# Nanobody edits against a Streptomyces carrier domain

A serine lay at the edge of a helical stretch rich in phenylalanine and isoleucine, offering a small polar handle beside an oily surface. It belonged to the target, a carrier domain-containing protein from Streptomyces, whose sequence here may represent just one domain. The binder was a 125-residue nanobody (VHH) with the usual binding loops, CDR1, CDR2 and CDR3.

Target sequence: MSQLPEQEEVSRIILEGLRDKLFLDGVTVDTNLVEPGLIDSAGFIRLFIVLEEEFDIEVTAHDLSLDRFQTVRSISEFVIAKRRRTVASESSVDAGRA

Starting nanobody: QVQLVESGGGSVQAGGSLRLSCAASGKTSRIFLVGWFRQAPGKEREGVAALDLIFGKTYYADSVKGRFTVSLDNAKNTVYLQMNSLKPEDTALYYCAAGTGLDGDALDPEEYDYWGQGTQVTVSA

Structure prediction before any mutation:
């Protein structure tokens, strides 16, 4: 339950990026971005840049999965999970821990 | 950062087949585009085949469509170029390349940041 407000906020930011940076209007959190060809490969690379800039995360080839990037909802779940993993990794760069 | 090593080149009679391999190592996590290029003596390097890693979409030069197939084995971090129905005009030094983005033509060498040393393919009449 505590994840719903964060997911809604992340989804809103992604929808705004799609509208403002990729010029895609009329998209909802459940609109399929992949199946109808709404976003092509170049478009997804632009979307990855938006995600990295807005959420301070890194999108890598290992993150790629068609299921994960089908909708704004699933992209939001990825972003939230990635941010938590990034925070955990930054704490582990503390040199000298046994 | 990213090292690319081609193999599988050689000599073959026209009509024959070869499979090129390109093993990638290093920091490959940001690679979203892989491709094959070739250069014959006295000619400019030209794009042959490419694969984007987002949709698995393939791109081919008109001169090789239907004869060449690019593919990826994620588990081995290896890109392949299957070359069938080879012709003498396919004779060239073949390069593997990798890029971090796709901003234009996937067969444009300027889309690519990392390059292998090349493997020679020679097709005799």
């Amino acid at each position: 339950m505590s994840q719903l407000p964060e997911q809604e906020e992340v989804s809103r930011i992604i929808l705004e990026g799609l509208r403002d940076k990729l010029f895609l209007d009329g998209v909802t959190v459940d609109t399929n971005l992949v199946e109808p060809g709404l976003i092509d490969s170049a478009g997804f690379i632009r979307l990855f840049i938006v995600l990295e800039e807005e959420f301070d995360i890194e999108v890598t080839a290992h993150d790629l999965s068609l299921d994960r990037f089908q909708t704004v909802r699933s992209i939001s779940e990825f972003v939230i999970a990635k941010r938590r993993r990034t925070v955990a990794s930054e704490s582990s760069v503390d040199a000298g821990r046994a | 950062q990213v090292q690319l090593v081609e193999s599988g080149g050689g000599s073959v009679q026209a009509g024959g087949s070869l499979r090129l391999s390109c093993a990638a190592s290093g920091k490959t996590s940001r690679i979203f585009l892989v491709g094959w290029f070739r250069q014959a003596p006295g000619k400019e390097r030209e794009g042959v085949a490419a694969l984007d890693l987002i949709f698995g979409k393939t791109y081919y030069a008109d001169s090789v469509k239907g004869r060449f197939t690019v593919s990826l084995d994620n588990a081995k971090n290896t890109v392949y170029l299957q070359m069938n129905s080879l012709k003498p005009e396919d004779t060239a030094l073949y390069y593997c390349a990798a890029g971090t983005g796709l901003d234009g033509d996937a067969l444009d060498p300027e889309e690519y940041d990392y390059w292998g040393q090349g493997t020679q393919v020679t097709v005799s009449a």

All structures and binding effects described here were predicted by computer, not measured in a laboratory. A script chose the edits, and each candidate was built from and compared with the incumbent, the best design up to that point. The starting nanobody had no reliably predicted position on the target.

## 1. Ile54 to Gly

Changing the binder's Ile54, in CDR2, to Gly reduced predicted binding. Neither version settled into a trustworthy pose, so no particular contact could account for the loss of rank. Glycine removes a hydrophobic side chain and loosens the backbone, and either effect could have mattered. The starting design remained the incumbent.

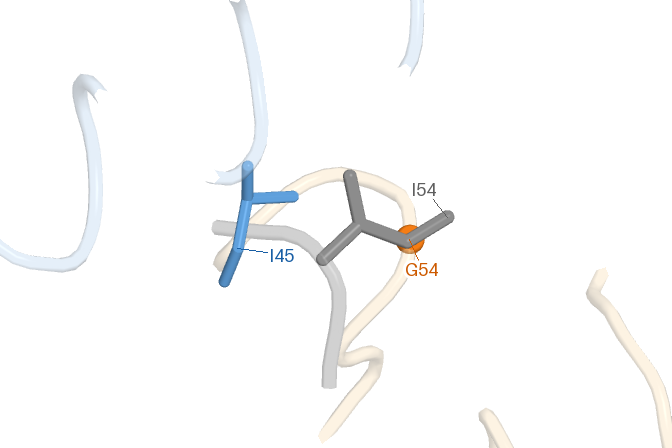
Ile54 to Gly near target Ile45, with the old binder laid onto the new pose; in the close-ups, old side chains are gray, new ones orange and target residues blue. These views use one predicted model apiece and draw its polar contacts as dashes; the text follows the consensus of the predictions, so the two can differ.

## 2. Arg30 to Lys

With Lys in place of Arg30 in CDR1, the candidate ranked better and became the incumbent. A credible pose now appeared, in which Lys30 formed a salt bridge with target Glu52 and a hydrogen bond to the backbone of target Val59. Both side chains are positive, so charge alone did not explain the gain. Lysine's compact amino tip may have fitted between these partners more easily than arginine's broad, flat end.

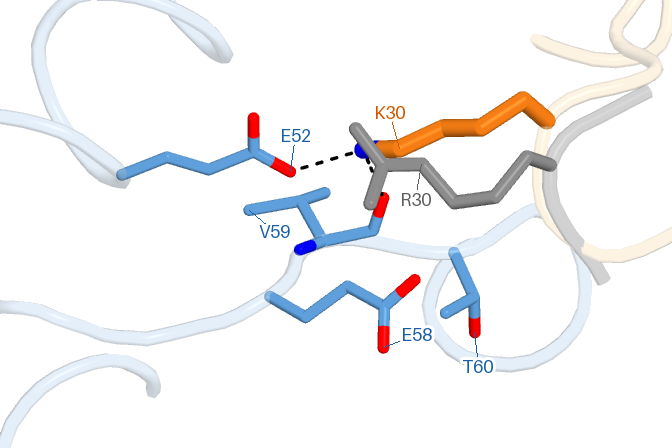
Arg30 to Lys, shown with target Glu52, Glu58, Val59 and Thr60.

## 3. Ser29 to Trp

Ser29 to Trp, in CDR1, gave a poorer predicted binder and was dropped. Ser29 had rested against target Thr60 and shared a backbone-to-backbone hydrogen bond with target Ala61. Trp29 kept both interactions and added a hydrogen bond to target Glu58, so the contacts did not explain the decline. A large aromatic ring may have been awkward beside this polar stretch.

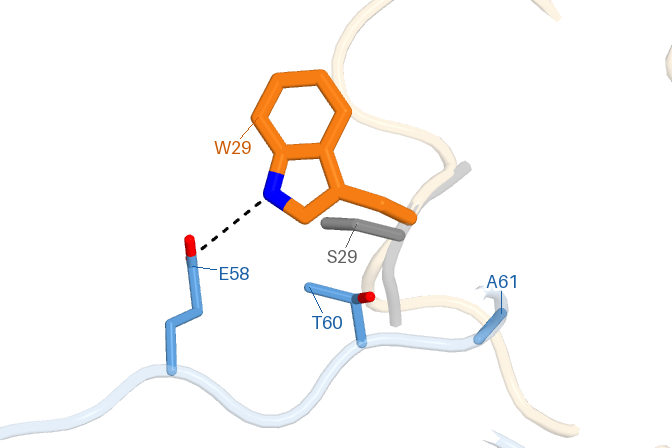
Ser29 to Trp beside target Glu58, Thr60 and Ala61.

## 4. Ser29 to Glu, Leu102 to Ile and Ala106 to Val

This candidate combined Ser29 to Glu in CDR1 with Leu102 to Ile and Ala106 to Val in CDR3, and it scored above the incumbent. All three edits were carried forward.

Glu29 preserved the contact with target Thr60 and the backbone bond to Ala61. Leu102 had made a backbone hydrogen bond with target Ala42, whereas Ile102 lay against target Ser41, and the binder's Asp103 lost its contact with Ala42. Position 106 had no lasting target contact before or after. The CDR3 loop seemed to have shifted, but this comparison could not assign the gain to any one edit.

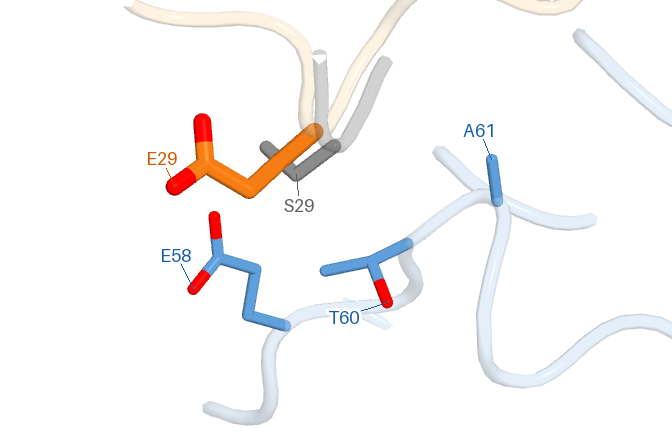
Ser29 to Glu, with target Glu58, Thr60 and Ala61.

## 5. Asp52 to Gly

Predicted affinity fell sharply when Asp52 in CDR2 became Gly, and the edit was discarded. The binder's Asp52 had formed a hydrogen bond with target Ser41, a natural pairing of carboxylate and hydroxyl. Glycine has no side chain to accept that bond, and the candidate could no longer be placed reliably. This suggested that the polar link helped locate CDR2, although added loop flexibility could also have contributed.

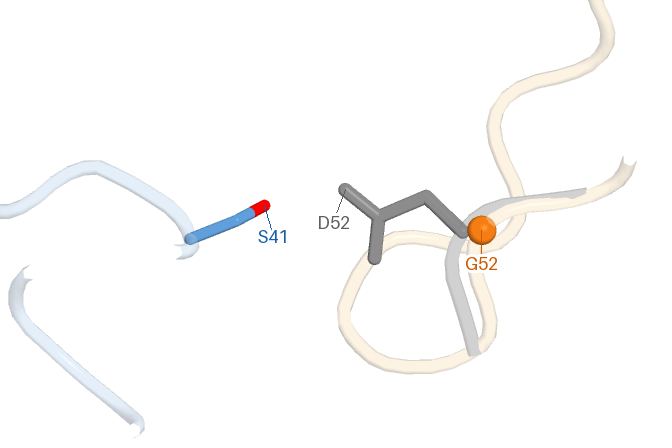
Asp52 to Gly next to target Ser41.

## 6. Asp103 to Phe

Replacing Asp103 in CDR3 with Phe made the candidate rank worse, so the incumbent stayed. Asp103 had no persistent contact with the target, while Phe103 reached target Ser41 and Ile45. The binder's Ile102 left Ser41 and met target Ala42, Ile45 and Arg46 instead. The ring may have displaced its neighbor from a preferred position; in any case, the added contacts brought no predicted benefit.

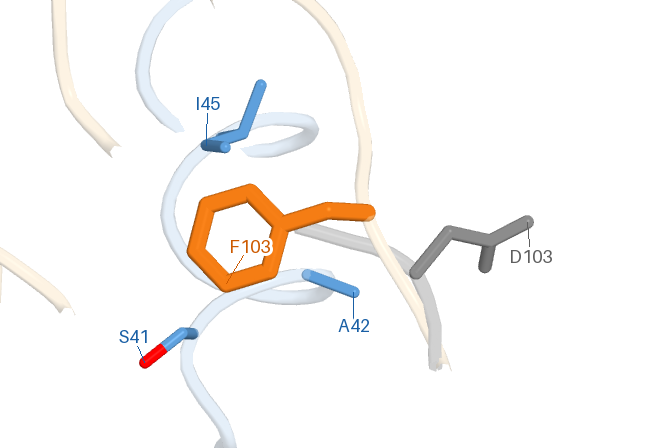
Asp103 to Phe near target Ser41, Ala42 and Ile45.

## 7. Asp52 to Leu

Asp52 to Leu in CDR2 greatly reduced predicted binding and was not kept. The hydrogen bond to target Ser41 was no longer possible, and no dependable pose remained. Leucine resembles aspartate in branching and rough size but lacks its polar tip. Taken with the glycine result, this suggested that the position needed aspartate's chemistry and that filling the space was not enough.

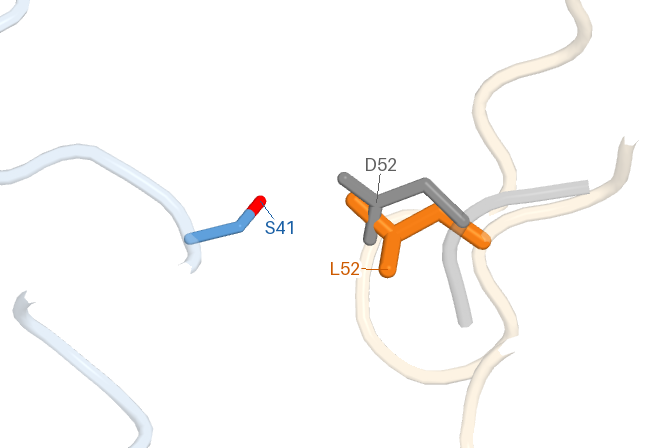
Asp52 to Leu at target Ser41, with the variant laid onto the earlier design's pose.

## 8. Glu29 to Ile, Lys30 to Leu and Thr100 to Val

Glu29 to Ile and Lys30 to Leu in CDR1, together with Thr100 to Val in CDR3, scored far below the incumbent. None was retained.

In the incumbent, Glu29 met target Thr60 and Ala61, and Thr100 only grazed target Ile45. Lys30 paired with target Glu52, lay along Glu58 and bonded to the Val59 backbone. Once all three were hydrophobic, the pose became uncertain. Losing a positive charge beside acidic residues was a plausible cause, but the edits were not separated.

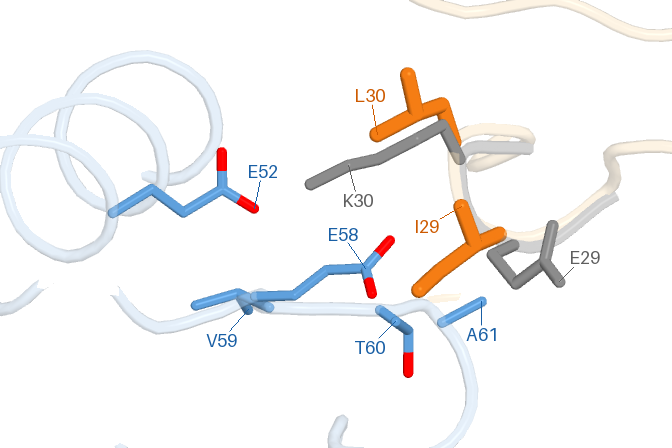
Glu29 to Ile and Lys30 to Leu near target Glu52, Glu58, Val59, Thr60 and Ala61, with the variant laid onto the earlier design's pose.

## 9. Glu29 to Ser

Returning Glu29 in CDR1 to Ser left predicted binding essentially unchanged, and the incumbent kept its Glu. Ser29 held the same contact with target Thr60 and backbone bond with Ala61, and it added a hydrogen bond to Glu58. The binder's Ile102 also reached target Ile45. The tolerance made sense for a position that bonded through its main chain. It also implied that candidate 4 owed its gain mostly to one or both CDR3 edits.

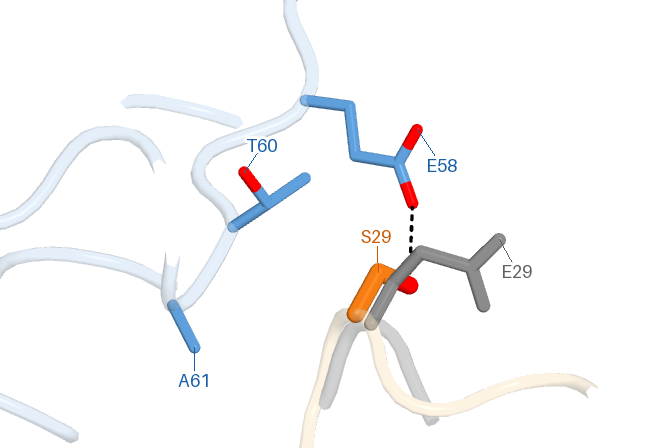
Glu29 to Ser alongside target Glu58, Thr60 and Ala61.

## 10. Ile102 to Phe

A poorer predicted binder resulted from changing Ile102 in CDR3 to Phe, and the edit was set aside. Both side chains sat against target Ser41, so the larger ring gained no new partner. The contacts left the difference unexplained, though a flat ring may have fitted this spot less well than a branched aliphatic group.

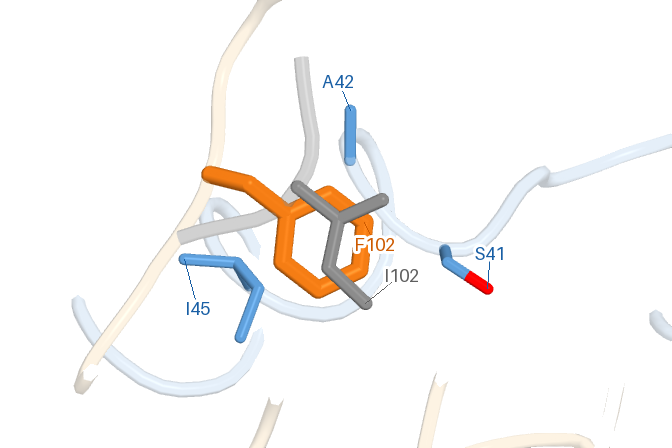
Ile102 to Phe, shown with target Ser41, Ala42 and Ile45.

## 11. Lys30 to Thr

With Lys30 in CDR1 changed to Thr, predicted affinity fell, and Lys was kept. The salt bridge to target Glu52, the contact with Glu58 and the hydrogen bond to the Val59 backbone all disappeared, leaving Thr30 without a consistent partner. Threonine is polar, but it was probably too short to reach these groups and had no charge to complement the glutamates.

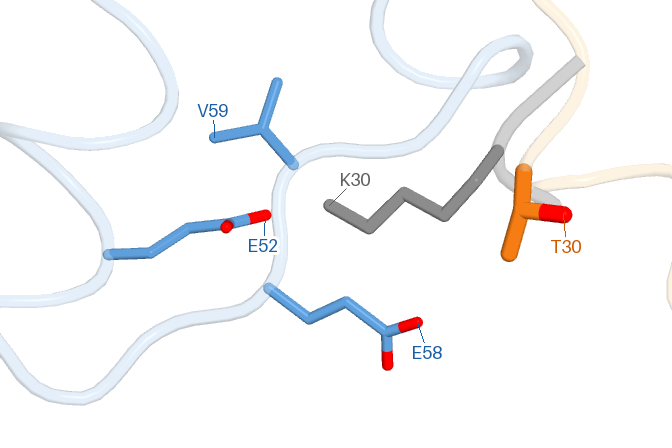
Lys30 to Thr facing target Glu52, Glu58 and Val59.

## 12. Ile102 to Ser

The candidate carrying Ile102 to Ser in CDR3 ranked worse and went no further. Ile102 had leaned on target Ser41, whereas Ser102 only brushed target Ala42. A small polar side chain apparently could not cover the same surface. Together with the phenylalanine result, this pointed to a preference for a medium-sized nonpolar residue.

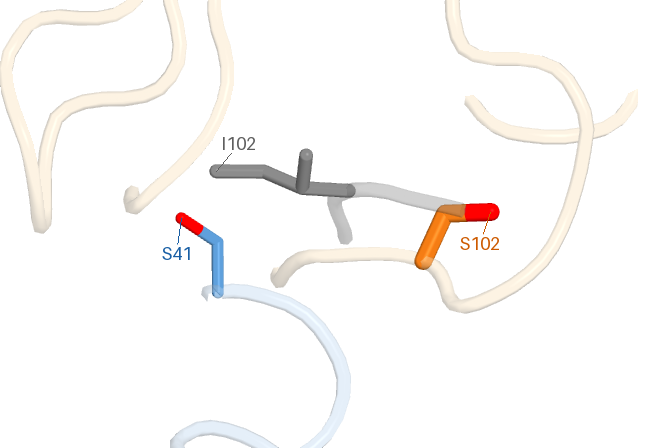
Ile102 to Ser near target Ser41.

## 13. Lys30 to Ile

Lys30 to Ile in CDR1 scored below the incumbent, which stayed in place. Ile30 kept only a faint contact with target Glu58 and lost the bonds to Glu52 and Val59. Isoleucine could mimic some of lysine's hydrocarbon stem but not its charged end. Since both a polar and a nonpolar neutral replacement had ranked worse, reach and positive charge seemed to be what mattered.

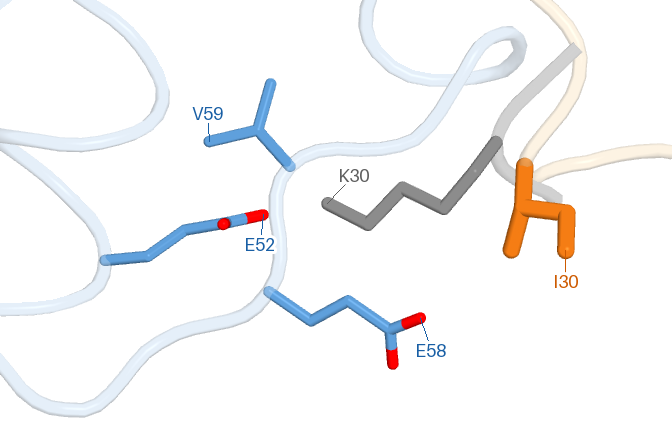
Lys30 to Ile, with target Glu52, Glu58 and Val59.

## 14. Phe32 to Arg

Swapping Phe32 in CDR1 for Arg produced a much poorer predicted binder, and the edit was rejected. The binder's Phe32 had nestled among target Ile45, Phe48, Thr60, Ala61 and Leu64, a largely hydrophobic surface well suited to an aromatic ring. With Arg32, no convincing pose was found. The likely cost was losing that fit while bringing a charge into nonpolar surroundings.

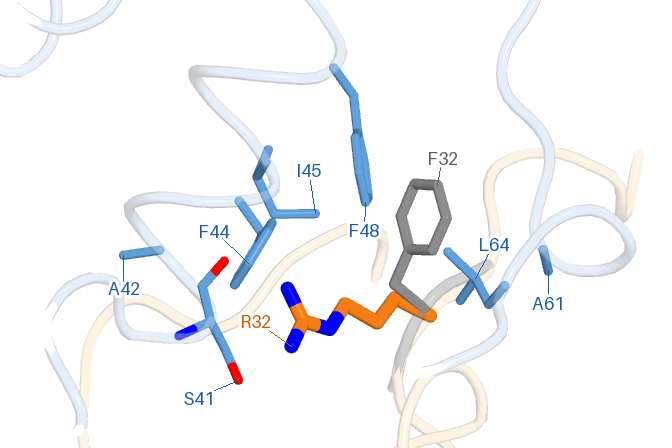
Phe32 to Arg among target Ser41, Ala42, Phe44, Ile45, Phe48, Ala61 and Leu64, with the variant laid onto the earlier design's pose.

## 15. Ile102 to Thr

Predicted binding was greatly reduced by Ile102 to Thr in CDR3, so Ile remained. Thr102 gave up the contact with target Ser41 and made only glancing contact with Ala42. Elsewhere, the binder's Phe32 lost touch with target Phe48. Threonine branches at the same carbon as isoleucine, so that branching alone was evidently insufficient. The disturbance at Phe32 might explain why this edit fared worse than serine, though that link was uncertain.

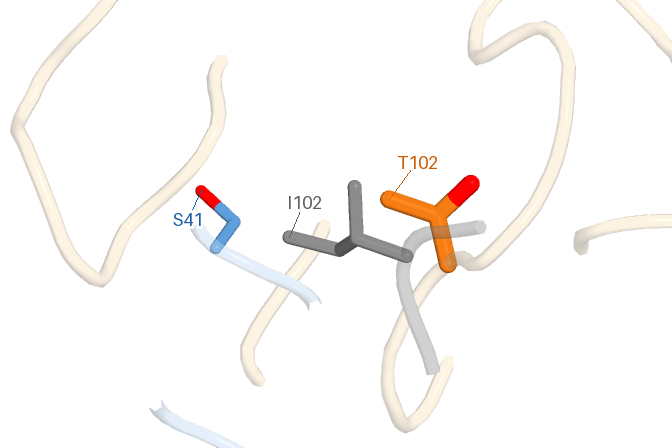
Ile102 to Thr beside target Ser41.

## 16. Glu29 to Gly, Lys30 to Arg and Leu53 to Ala

Combining Glu29 to Gly and Lys30 to Arg in CDR1 with Leu53 to Ala in CDR2 gave a candidate that ranked worse. The incumbent was retained.

Gly29 kept the backbone bond to target Ala61 but lost the contact with Thr60. Arg30 maintained the salt bridge to target Glu52, without lysine's contacts to Glu58 and Val59. Position 53 merely skimmed target Leu64 in both versions. The binder's Ile54 lost target Phe48, while Ile102 gained target Ile45. The result agreed with the earlier preference for Lys over Arg, but any of the edits could have contributed.

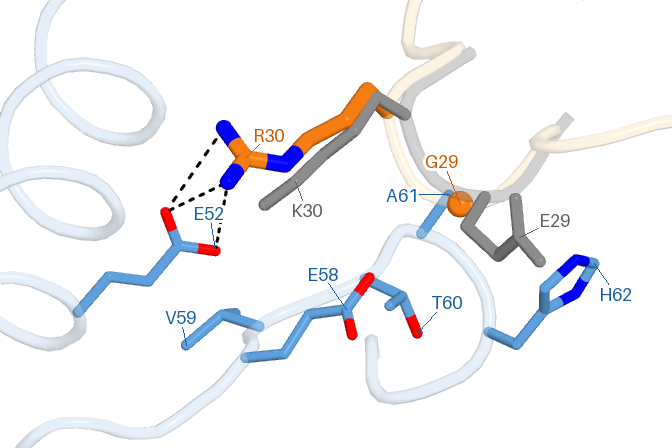
Glu29 to Gly and Lys30 to Arg near target Glu52, Glu58, Val59, Thr60, Ala61 and His62.

## 17. Phe32 to Val, Ile54 to Asp and Asp103 to Asn

Predicted affinity fell steeply with Phe32 to Val in CDR1, Ile54 to Asp in CDR2 and Asp103 to Asn in CDR3. The set was discarded.

The binder's Ile54 had contacted target Ser41, Phe44, Ile45, Phe48 and Leu64, sharing much of the hydrophobic patch with Phe32, while Asp103 had no regular partner. The candidate had no reliable pose. Shrinking one hydrophobic side chain and replacing the other with a charge probably undermined the core of the interface, although individual effects could not be distinguished.

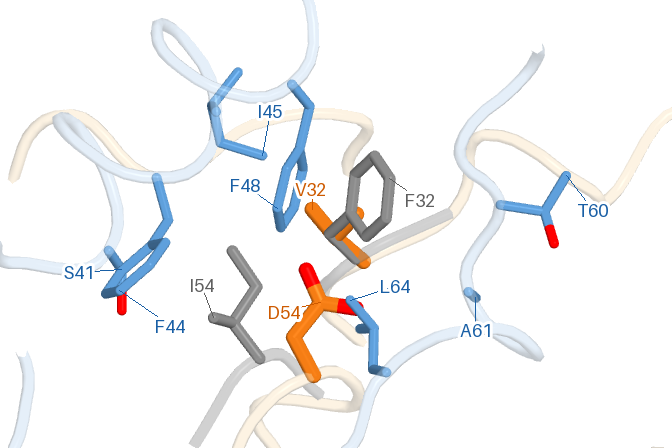
Ile54 to Asp and Phe32 to Val near target Ser41, Phe44, Ile45, Phe48, Thr60, Ala61 and Leu64, with the variant laid onto the earlier design's pose.

## 18. Phe55 to Leu

Changing Phe55 in CDR2 to Leu improved predicted binding, and this candidate became the incumbent. Phe55 had spread across target Val34, Asp40, Ser41, Phe44 and Leu66, whereas Leu55 touched only Ser41 and Phe44. The smaller side chain may have let the loop seat more comfortably while staying hydrophobic. The binder's Ile102 also gained target Ile45, but that contact had appeared in candidates that ranked no better, so it was not a sufficient explanation.

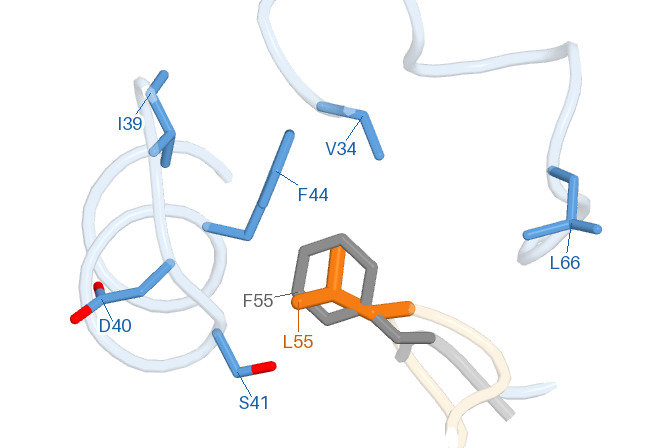
Phe55 to Leu, shown with target Val34, Ile39, Asp40, Ser41, Phe44 and Leu66.

## The best design and what the target favored

Candidate 18 was the best overall and ranked far better than the start, with a moderately confident predicted interface. It carried Ser29 to Glu, Arg30 to Lys, Phe55 to Leu, Leu102 to Ile and Ala106 to Val.

Final nanobody: QVQLVESGGGSVQAGGSLRLSCAASGKTEKIFLVGWFRQAPGKEREGVAALDLILGKTYYADSVKGRFTVSLDNAKNTVYLQMNSLKPEDTALYYCAAGTGIDGDVLDPEEYDYWGQGTQVTVSA

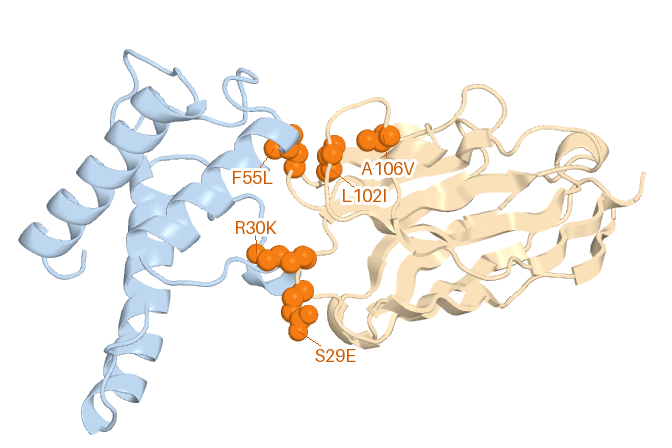
The whole final complex, with the target pale blue, the binder pale orange and side chains that differ from the start as orange spheres.

The predictions favored a hydrophobic center held between polar anchors. In the center, the binder's aromatic Phe32 met target Phe48, Ala61 and Leu64, and its aliphatic Ile54 covered target Ser41, Phe44, Ile45 and Phe48. Beside them, Leu was preferred to Phe at binder position 55, and Ile to Phe, Ser or Thr at position 102.

One anchor was the binder's Asp52, whose carboxylate accepted a hydrogen bond from target Ser41. The other was its Lys30, long and positive, which reached target Glu52 and the Val59 backbone. Binder position 29 bonded to target Ala61 through its main chain and accepted Glu or Ser about equally.

The predictions argued against stripping either anchor of its polar tip, placing charges in the hydrophobic center, or adding bulky rings at binder positions 29, 102 and 103. They favored side chains of suitable size and chemistry over those that simply touched more of the target.